# Mutating a minibinder against a GIY-YIG domain protein

The binder covered a mixed surface on a GIY-YIG domain-containing protein from the Terrabacteria group: a helix with hydrophobic side chains flanked by charges, and a neighbouring strand. All structures and effects described here came from structure prediction, and no binding was measured.

Target sequence: MNDQVRRKELRAQYKQTHPEAGVYRIINHENSKVLLSSSPNLASVRNRLAFAKSTNSPGALDQRLRDDIRRFGIDAFSLEILEVLETKPEMTPAEIRDDLAVLEELWRERQDPLLLY

Starting binder, 94 residues: SPEAIARFLDASLRAVAEEQETMPGPPESYERLERELDALDRILAGADLDAPTAKRLSRKIGLLAQRLRLLAEHGMNANEYARRKYGVPLVPAR

Here is the predicted structure of the unmutated complex.
């Protein structure tokens, strides 16, 4: 039996039951400004942006974007995943939030502060 | 002072992160950063920092060490890896 195939299956099963956490940004392509943030559930962030675009209803998105969504339209905005936080099954939600805060800090240090929402 | 040590560790870890983004591919590059992270970890272990600060810095070292191992496994720097995996670089293009 191929042990590597079995390990890959177990990792896929774990990922299916444990959403990927990470750091992302939402970019306004009209002015190059970005909302930098992190989430324990990147799929949720992706789904909220897709929902907002399909319904032209920005209420599911971060309030910091509201004025510019109104001004430039939701289609000016896109999501970029910057880095996935590698998590282990034994990590608690609090440990994940703490690591996300550190990872977000690393990324914030690399952004132009004048272009942050 | 504890504040000066924390600032030194933060600045040193920022420099490690920046180098991971553009470093060349020879094994020596990964080995040098691994040694740097080990040295910073030892300085942290000997420092008398408050518990929240020590935990934050320890996690930053751990996250950069984990990233470094991933980069070495793929023979890439962090910008190359991010572009391949996520379609974007860590540092915006000039």
């Amino acid at each position: 039996m191929n042990d590597q195939v079995r390990r890959k299956e177990l990792r896929a099963q774990y990922k299916q039951t444990h959403p990927e956490a990470g750091v992302y940004r939402i970019i306004n392509h009209e002015n190059s400004k970005v909302l930098l943030s992190s989430s324990p559930n990147l799929a949720s962030v992706r789904n909220r942006l897709a929902f907002a675009k399909s319904t032209n209803s920005p209420g599911a998105l971060d309030q910091r974007l509201r004025d510019d969504i109104r001004r430039f339209g939701i289609d000016a905005f896109s999501l970029e995943i910057l880095e996935v936080l590698e998590t282990k099954p034994e990590m608690t939600p609090a440990e994940i939030r703490d690591d996300l805060a550190v990872l977000e800090e690393l990324w914030r240090e690399r952004q132009d502060p004048l272009l942050l929402y | 002072s504890p504040e000066a040590i924390a600032r030194f560790l933060d600045a040193s870890l920022r420099a490690v992160a920046e180098e991971q983004e553009t470093m060349p591919g020879p094994p020596e590059s990964y080995e040098r950063l691994e040694r740097e992270l080990d040295a910073l970890d030892r300085i942290l272990a000997g420092a008398d920092l408050d518990a929240p600060t020590a935990k934050r810095l320890s996690r930053k070292i751990g996250l950069l060490a984990q990233r470094l191992r991933l980069l070495a496994e793929h023979g890439m720097n962090a910008n190359e890896y991010a572009r391949r995996k996520y379609g974007v670089p860590l540092v915006p293009a000039r």

Mutations always refer to the binder, and each design was compared with the best so far, called the working design.

## Design 1: V88R and P89R

Together, V88R and P89R were predicted to boost binding greatly. In the binder's C-terminal loop, position 88 gave up its contact with the target's Glu80, while Arg89 formed a salt bridge to the target's Glu20 where proline had made no lasting contact. That bridge may have helped, but the binder also repositioned, so neither mutation could be credited alone. Both entered the working design.

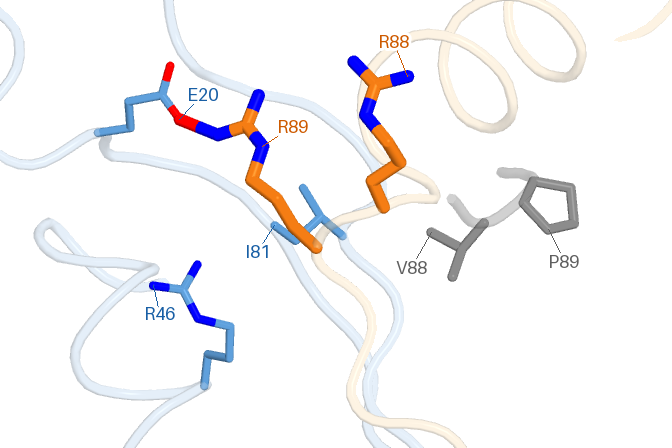
V88R and P89R near target Glu20, Arg46 and Ile81, with the old binder overlaid on the new pose (old side chains gray, new orange, target blue). Only one of the repeated predictions is pictured each time, with dashes for its possible hydrogen bonds; only those that persist from model to model count as bonds in the text.

## Design 2: E18V and L64G

With E18V and L64G, predicted affinity fell sharply. Val18 in helix 1 still touched the target's Arg110 but could not keep glutamate's salt bridge. Gly64 in helix 3 lost leucine's contact with the target's Leu106, and the binder moved. Glycine may also have loosened the helix. Both were discarded.

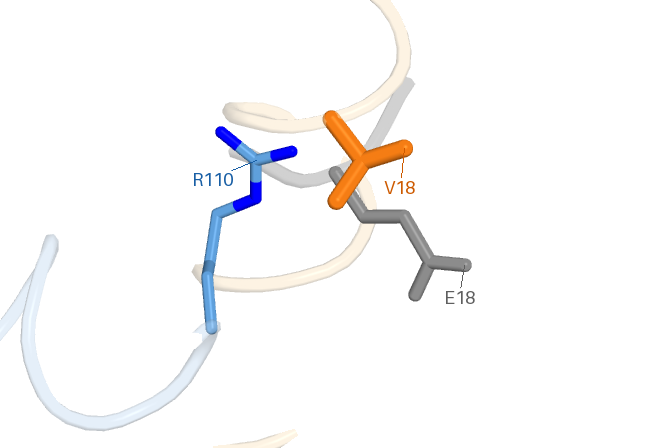
E18V beside target Arg110.

## Design 3: R14Q and V91T

R14Q with V91T left predicted binding about the same. Gln14 in helix 1 traded a salt bridge with the target's Glu109 for a hydrogen bond to the Leu106 backbone. In the loop, Val91 had lain against the target's Arg46, Leu49, Lys53 and Leu79, whereas Thr91 only grazed Glu80. The contacts did not explain why this cost so little. Neither was kept.

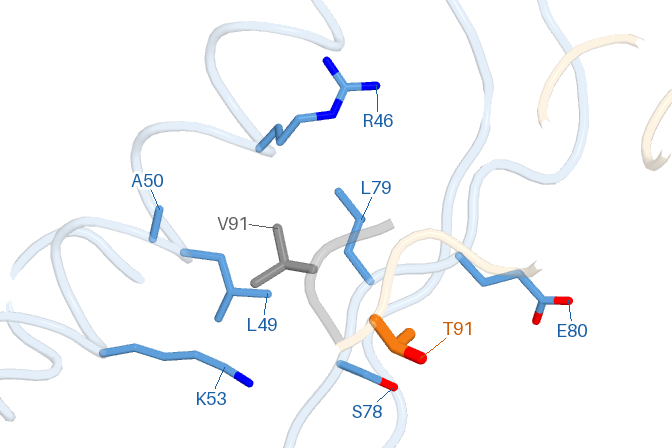
V91T among target Arg46, Leu49, Lys53, Leu79 and Glu80.

## Design 4: E18R and R89P

The design carrying E18R and R89P underperformed in silico. Arg18 put a positive charge beside the target's Arg110, replacing a salt bridge, and restoring proline at 89 removed the bridge to the target's Glu20. Either change could have accounted for the decline, which came with an altered pose. Both were dropped.

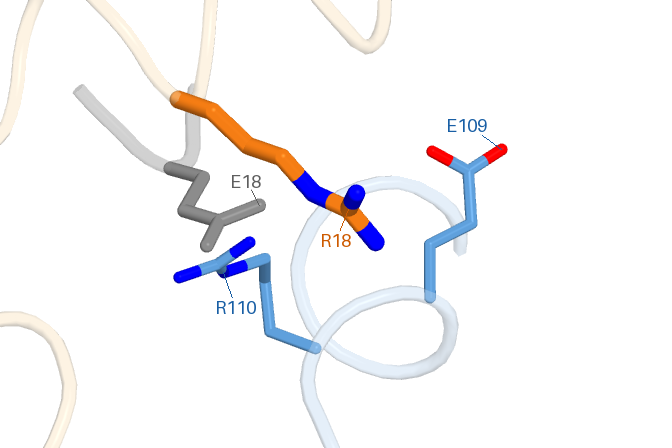
E18R near target Glu109 and Arg110.

## Design 5: Y86W

Y86W was predicted to diminish binding. Tyr86 in helix 4 had rested along the target's strand from Ile81 to Val84, but tryptophan retained only the two end residues. The larger ring probably fitted less well, despite a new salt bridge between the binder's Arg59 and the target's Asp98. Tyrosine stayed.

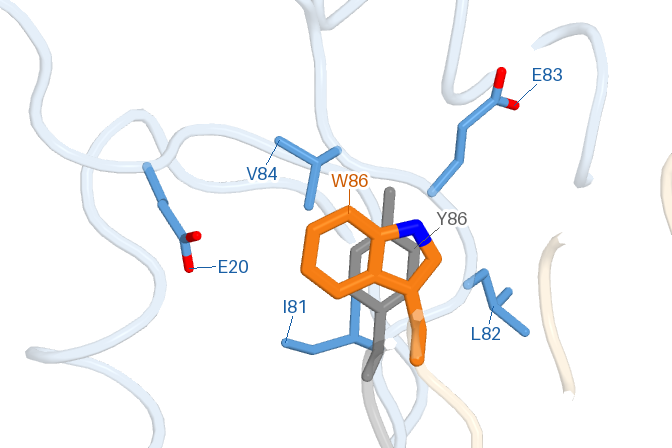
Y86W near target Glu20 and Ile81 through Val84.

## Design 6: R59I

Predicted affinity rose with R59I. Arg59 in helix 3 had formed a salt bridge with the target's Asp99 and touched Val102. Isoleucine lay against Asp98, Asp99 and Val102, suggesting that close nonpolar packing was worth more here than an ion pair competing with water. It joined the working design.

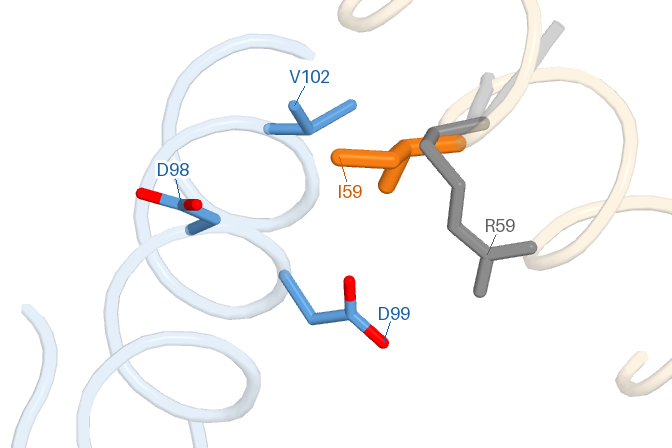
R59I against target Asp98, Asp99 and Val102.

## Design 7: E28A and E36A

Combining E28A and E36A gave a design that outperformed in silico. Neither helix 2 position touched the target consistently, before or after. Elsewhere, the binder's Arg67 and Ala78 gained packing against the target's Glu83, and Asn79 hydrogen-bonded to the target's Leu82 backbone, while the Glu18 salt bridge and Leu64 contact lapsed. The benefit was presumably indirect, perhaps from less negative charge near an acidic surface. Both were carried forward.

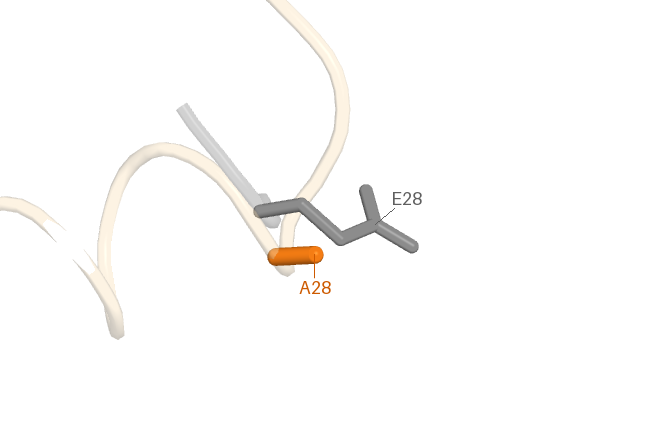
E28A, with no target residue close enough to draw.

## Design 8: R14Y and A82W

The R14Y and A82W variant was predicted to bind more weakly. Tyr14 lost arginine's salt bridge to the target's Glu109. In helix 4, Trp82 touched the target's Ile81 and Val84, where alanine had touched Ile81 and Glu83. The binder shifted and shed the contacts gained in design 7, possibly pushed by the bulky ring. Neither was retained.

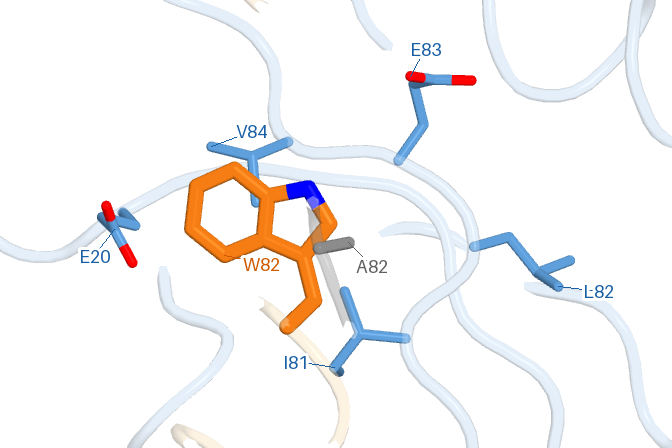
A82W near target Glu20 and Ile81 through Val84.

## Design 9: E21M and L63M

E21M plus L63M caused a steep fall in predicted affinity. Met21 in helix 1 touched the target's Arg110 without the former salt bridge. Leu63 in helix 3 had contacted the target's Val102, Leu103 and Leu106; methionine exchanged Leu106 for Asp99. The binder moved, and its contacts with the target's Asp98 thinned. Lost charge pairing, poorer hydrophobic fit or both may have been responsible, and the pair was rejected.

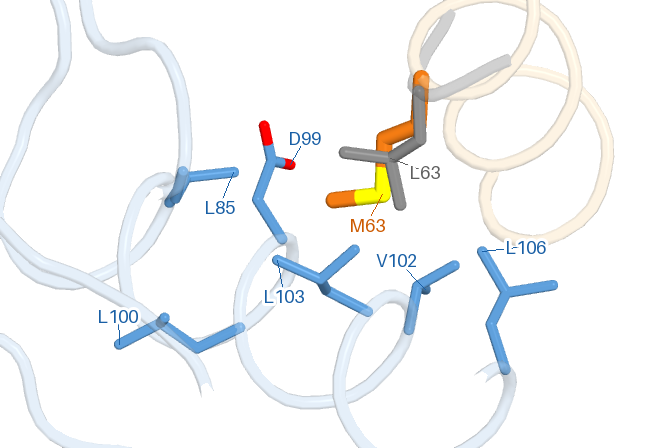
L63M near target Asp99, Val102, Leu103 and Leu106.

## Design 10: I59E and A93S

I59E and A93S together were predicted to diminish binding severely. The binder could not be placed reliably, so new contacts were unknown. Glutamate at 59 would plausibly be repelled by the target's Asp98 and Asp99, which isoleucine had touched. Ala93 in the loop had contacted the target's His29, and serine's share of the effect was unresolved. Both were set aside.

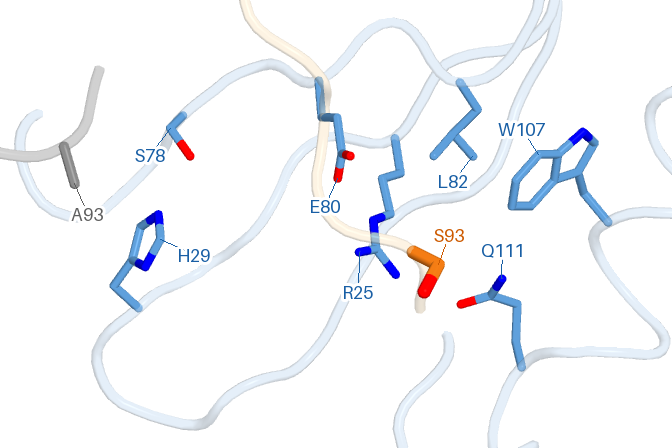
A93S, overlaid on the earlier design's pose, near target His29, Glu80 and Trp107.

## Design 11: Q66I

Q66I alone made predicted affinity fall drastically. Gln66 in helix 3 had rested against the target's Glu86, and the variant had no dependable modelled position. A branched, nonpolar side chain may suit that acidic neighbour poorly, although one lost contact hardly explained so large an effect. Glutamine remained.

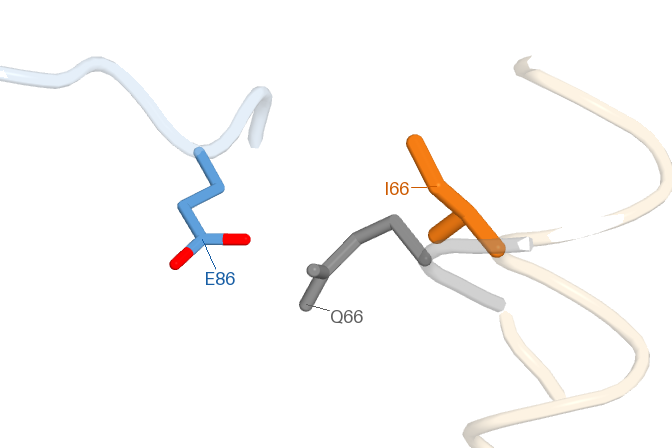
Q66I, overlaid on the earlier design's pose, beside target Glu86.

## Design 12: R56N and A82W

With R56N and A82W, the binder was predicted to bind far more weakly, and its placement became uncertain. Arg56 in helix 3 had only brushed the target's Val102, whereas Ala82 had sat against the target's Ile81 and Glu83. Crowding by tryptophan would fit design 8, but neither design isolated it. Both mutations were discarded.

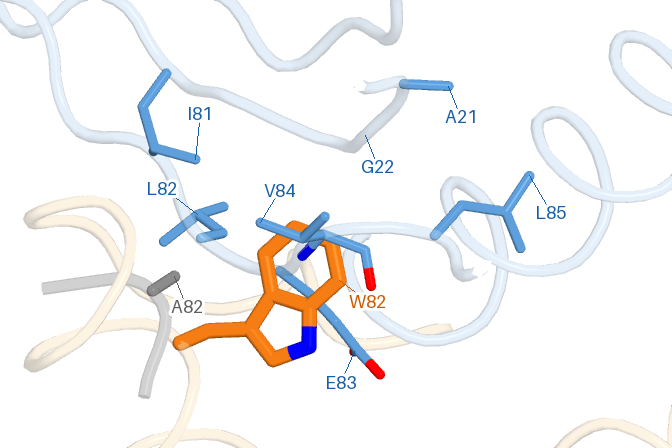
A82W, overlaid on the earlier design's pose, near target Ile81 through Leu85.

## Design 13: E21D

E21D made no appreciable difference to predicted binding. Aspartate preserved the salt bridge to the target's Arg110, so the shorter acid apparently reached well enough. The working design kept glutamate.

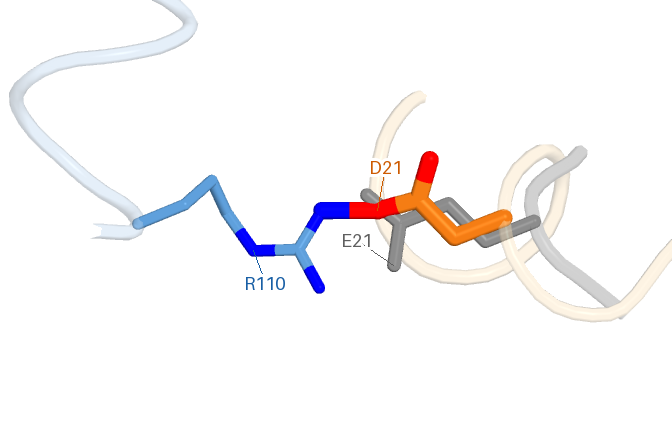
E21D beside target Arg110.

## Design 14: E21D and N79F

Pairing E21D with N79F also held predicted affinity level. Asp21 again bridged to the target's Arg110. In helix 4, Phe79 lost asparagine's hydrogen bond to the target's Leu82 backbone but touched Glu80, Leu82 and, as before, Trp107. Added packing may have offset the lost bond. Neither was adopted.

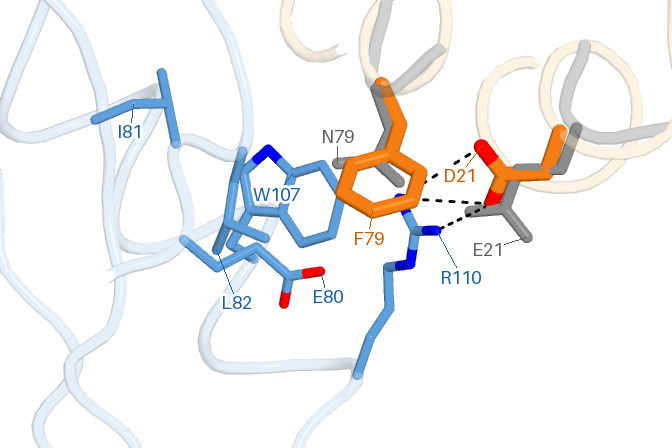
N79F and E21D near target Glu80, Leu82, Trp107 and Arg110.

## Design 15: A78Q and P92V

The A78Q and P92V design performed much like the working design in silico. Gln78 in helix 4 kept alanine's contact with the target's Glu83. In the loop, Val92 lost proline's backbone hydrogen bond to the target's Lys53, and Ala93 left the target's His29. A new hydrogen bond from the binder's Gln66 to the target's Glu86 backbone may have compensated. The working design stood.

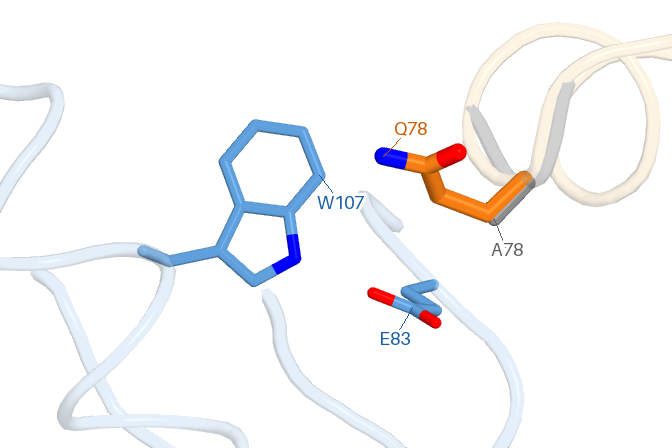
A78Q near target Glu83 and Trp107.

## Design 16: A82D

A82D was predicted to diminish binding. Aspartate left the target's Ile81 and Glu83 for Trp107 and a salt bridge with Arg110. The binder moved and lost the contacts gained in design 7, which the new bridge apparently could not repay. Alanine was retained.

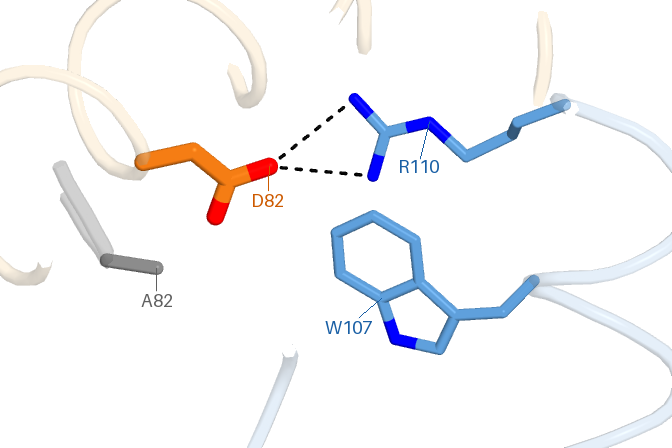
A82D near target Trp107 and Arg110, with the old binder overlaid on the new pose.

## The final design and what the target favors

Design 7 was the best overall, carrying E28A, E36A, R59I, V88R and P89R. It was predicted to bind far more tightly than the starting binder, with a confidently modelled interface.

Final binder: SPEAIARFLDASLRAVAEEQETMPGPPASYERLERALDALDRILAGADLDAPTAKRLSIKIGLLAQRLRLLAEHGMNANEYARRKYGRRLVPAR

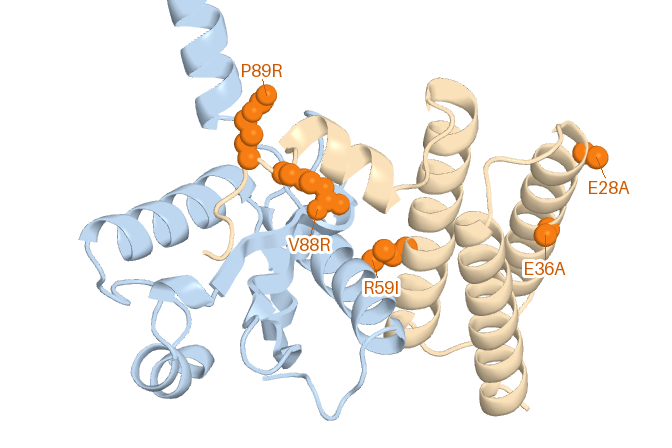
The final complex, with the target pale blue, the binder pale orange and side chains changed from the start as orange spheres.

Against the target's helix, the predictions favored nonpolar binder residues, Ile59 and Leu63, covering Val102, Leu103 and Leu106. Salt bridges bordered this patch, from the binder's Lys55 to Asp98, Arg14 and Lys60 to Glu109, and either acid at 21 to Arg110.

Along the target's strand and adjoining loop, they favored small Ala82, aromatic Tyr86 and polar Gln66 on the binder, while position 79 tolerated asparagine or phenylalanine. Arginines at 88 and 89 helped as a pair, though neither held a lasting contact in the final model. Alanines at 28 and 36 likewise helped together from outside the interface.

The predictions argued against tryptophan at binder position 86, isoleucine at 66 and aspartate at 82. Less certainly, because these were only tested in pairs, they disfavored bulk at 82, an acid at 59, glycine at 64, methionine at 63 and removing the acids that face the target's Arg110.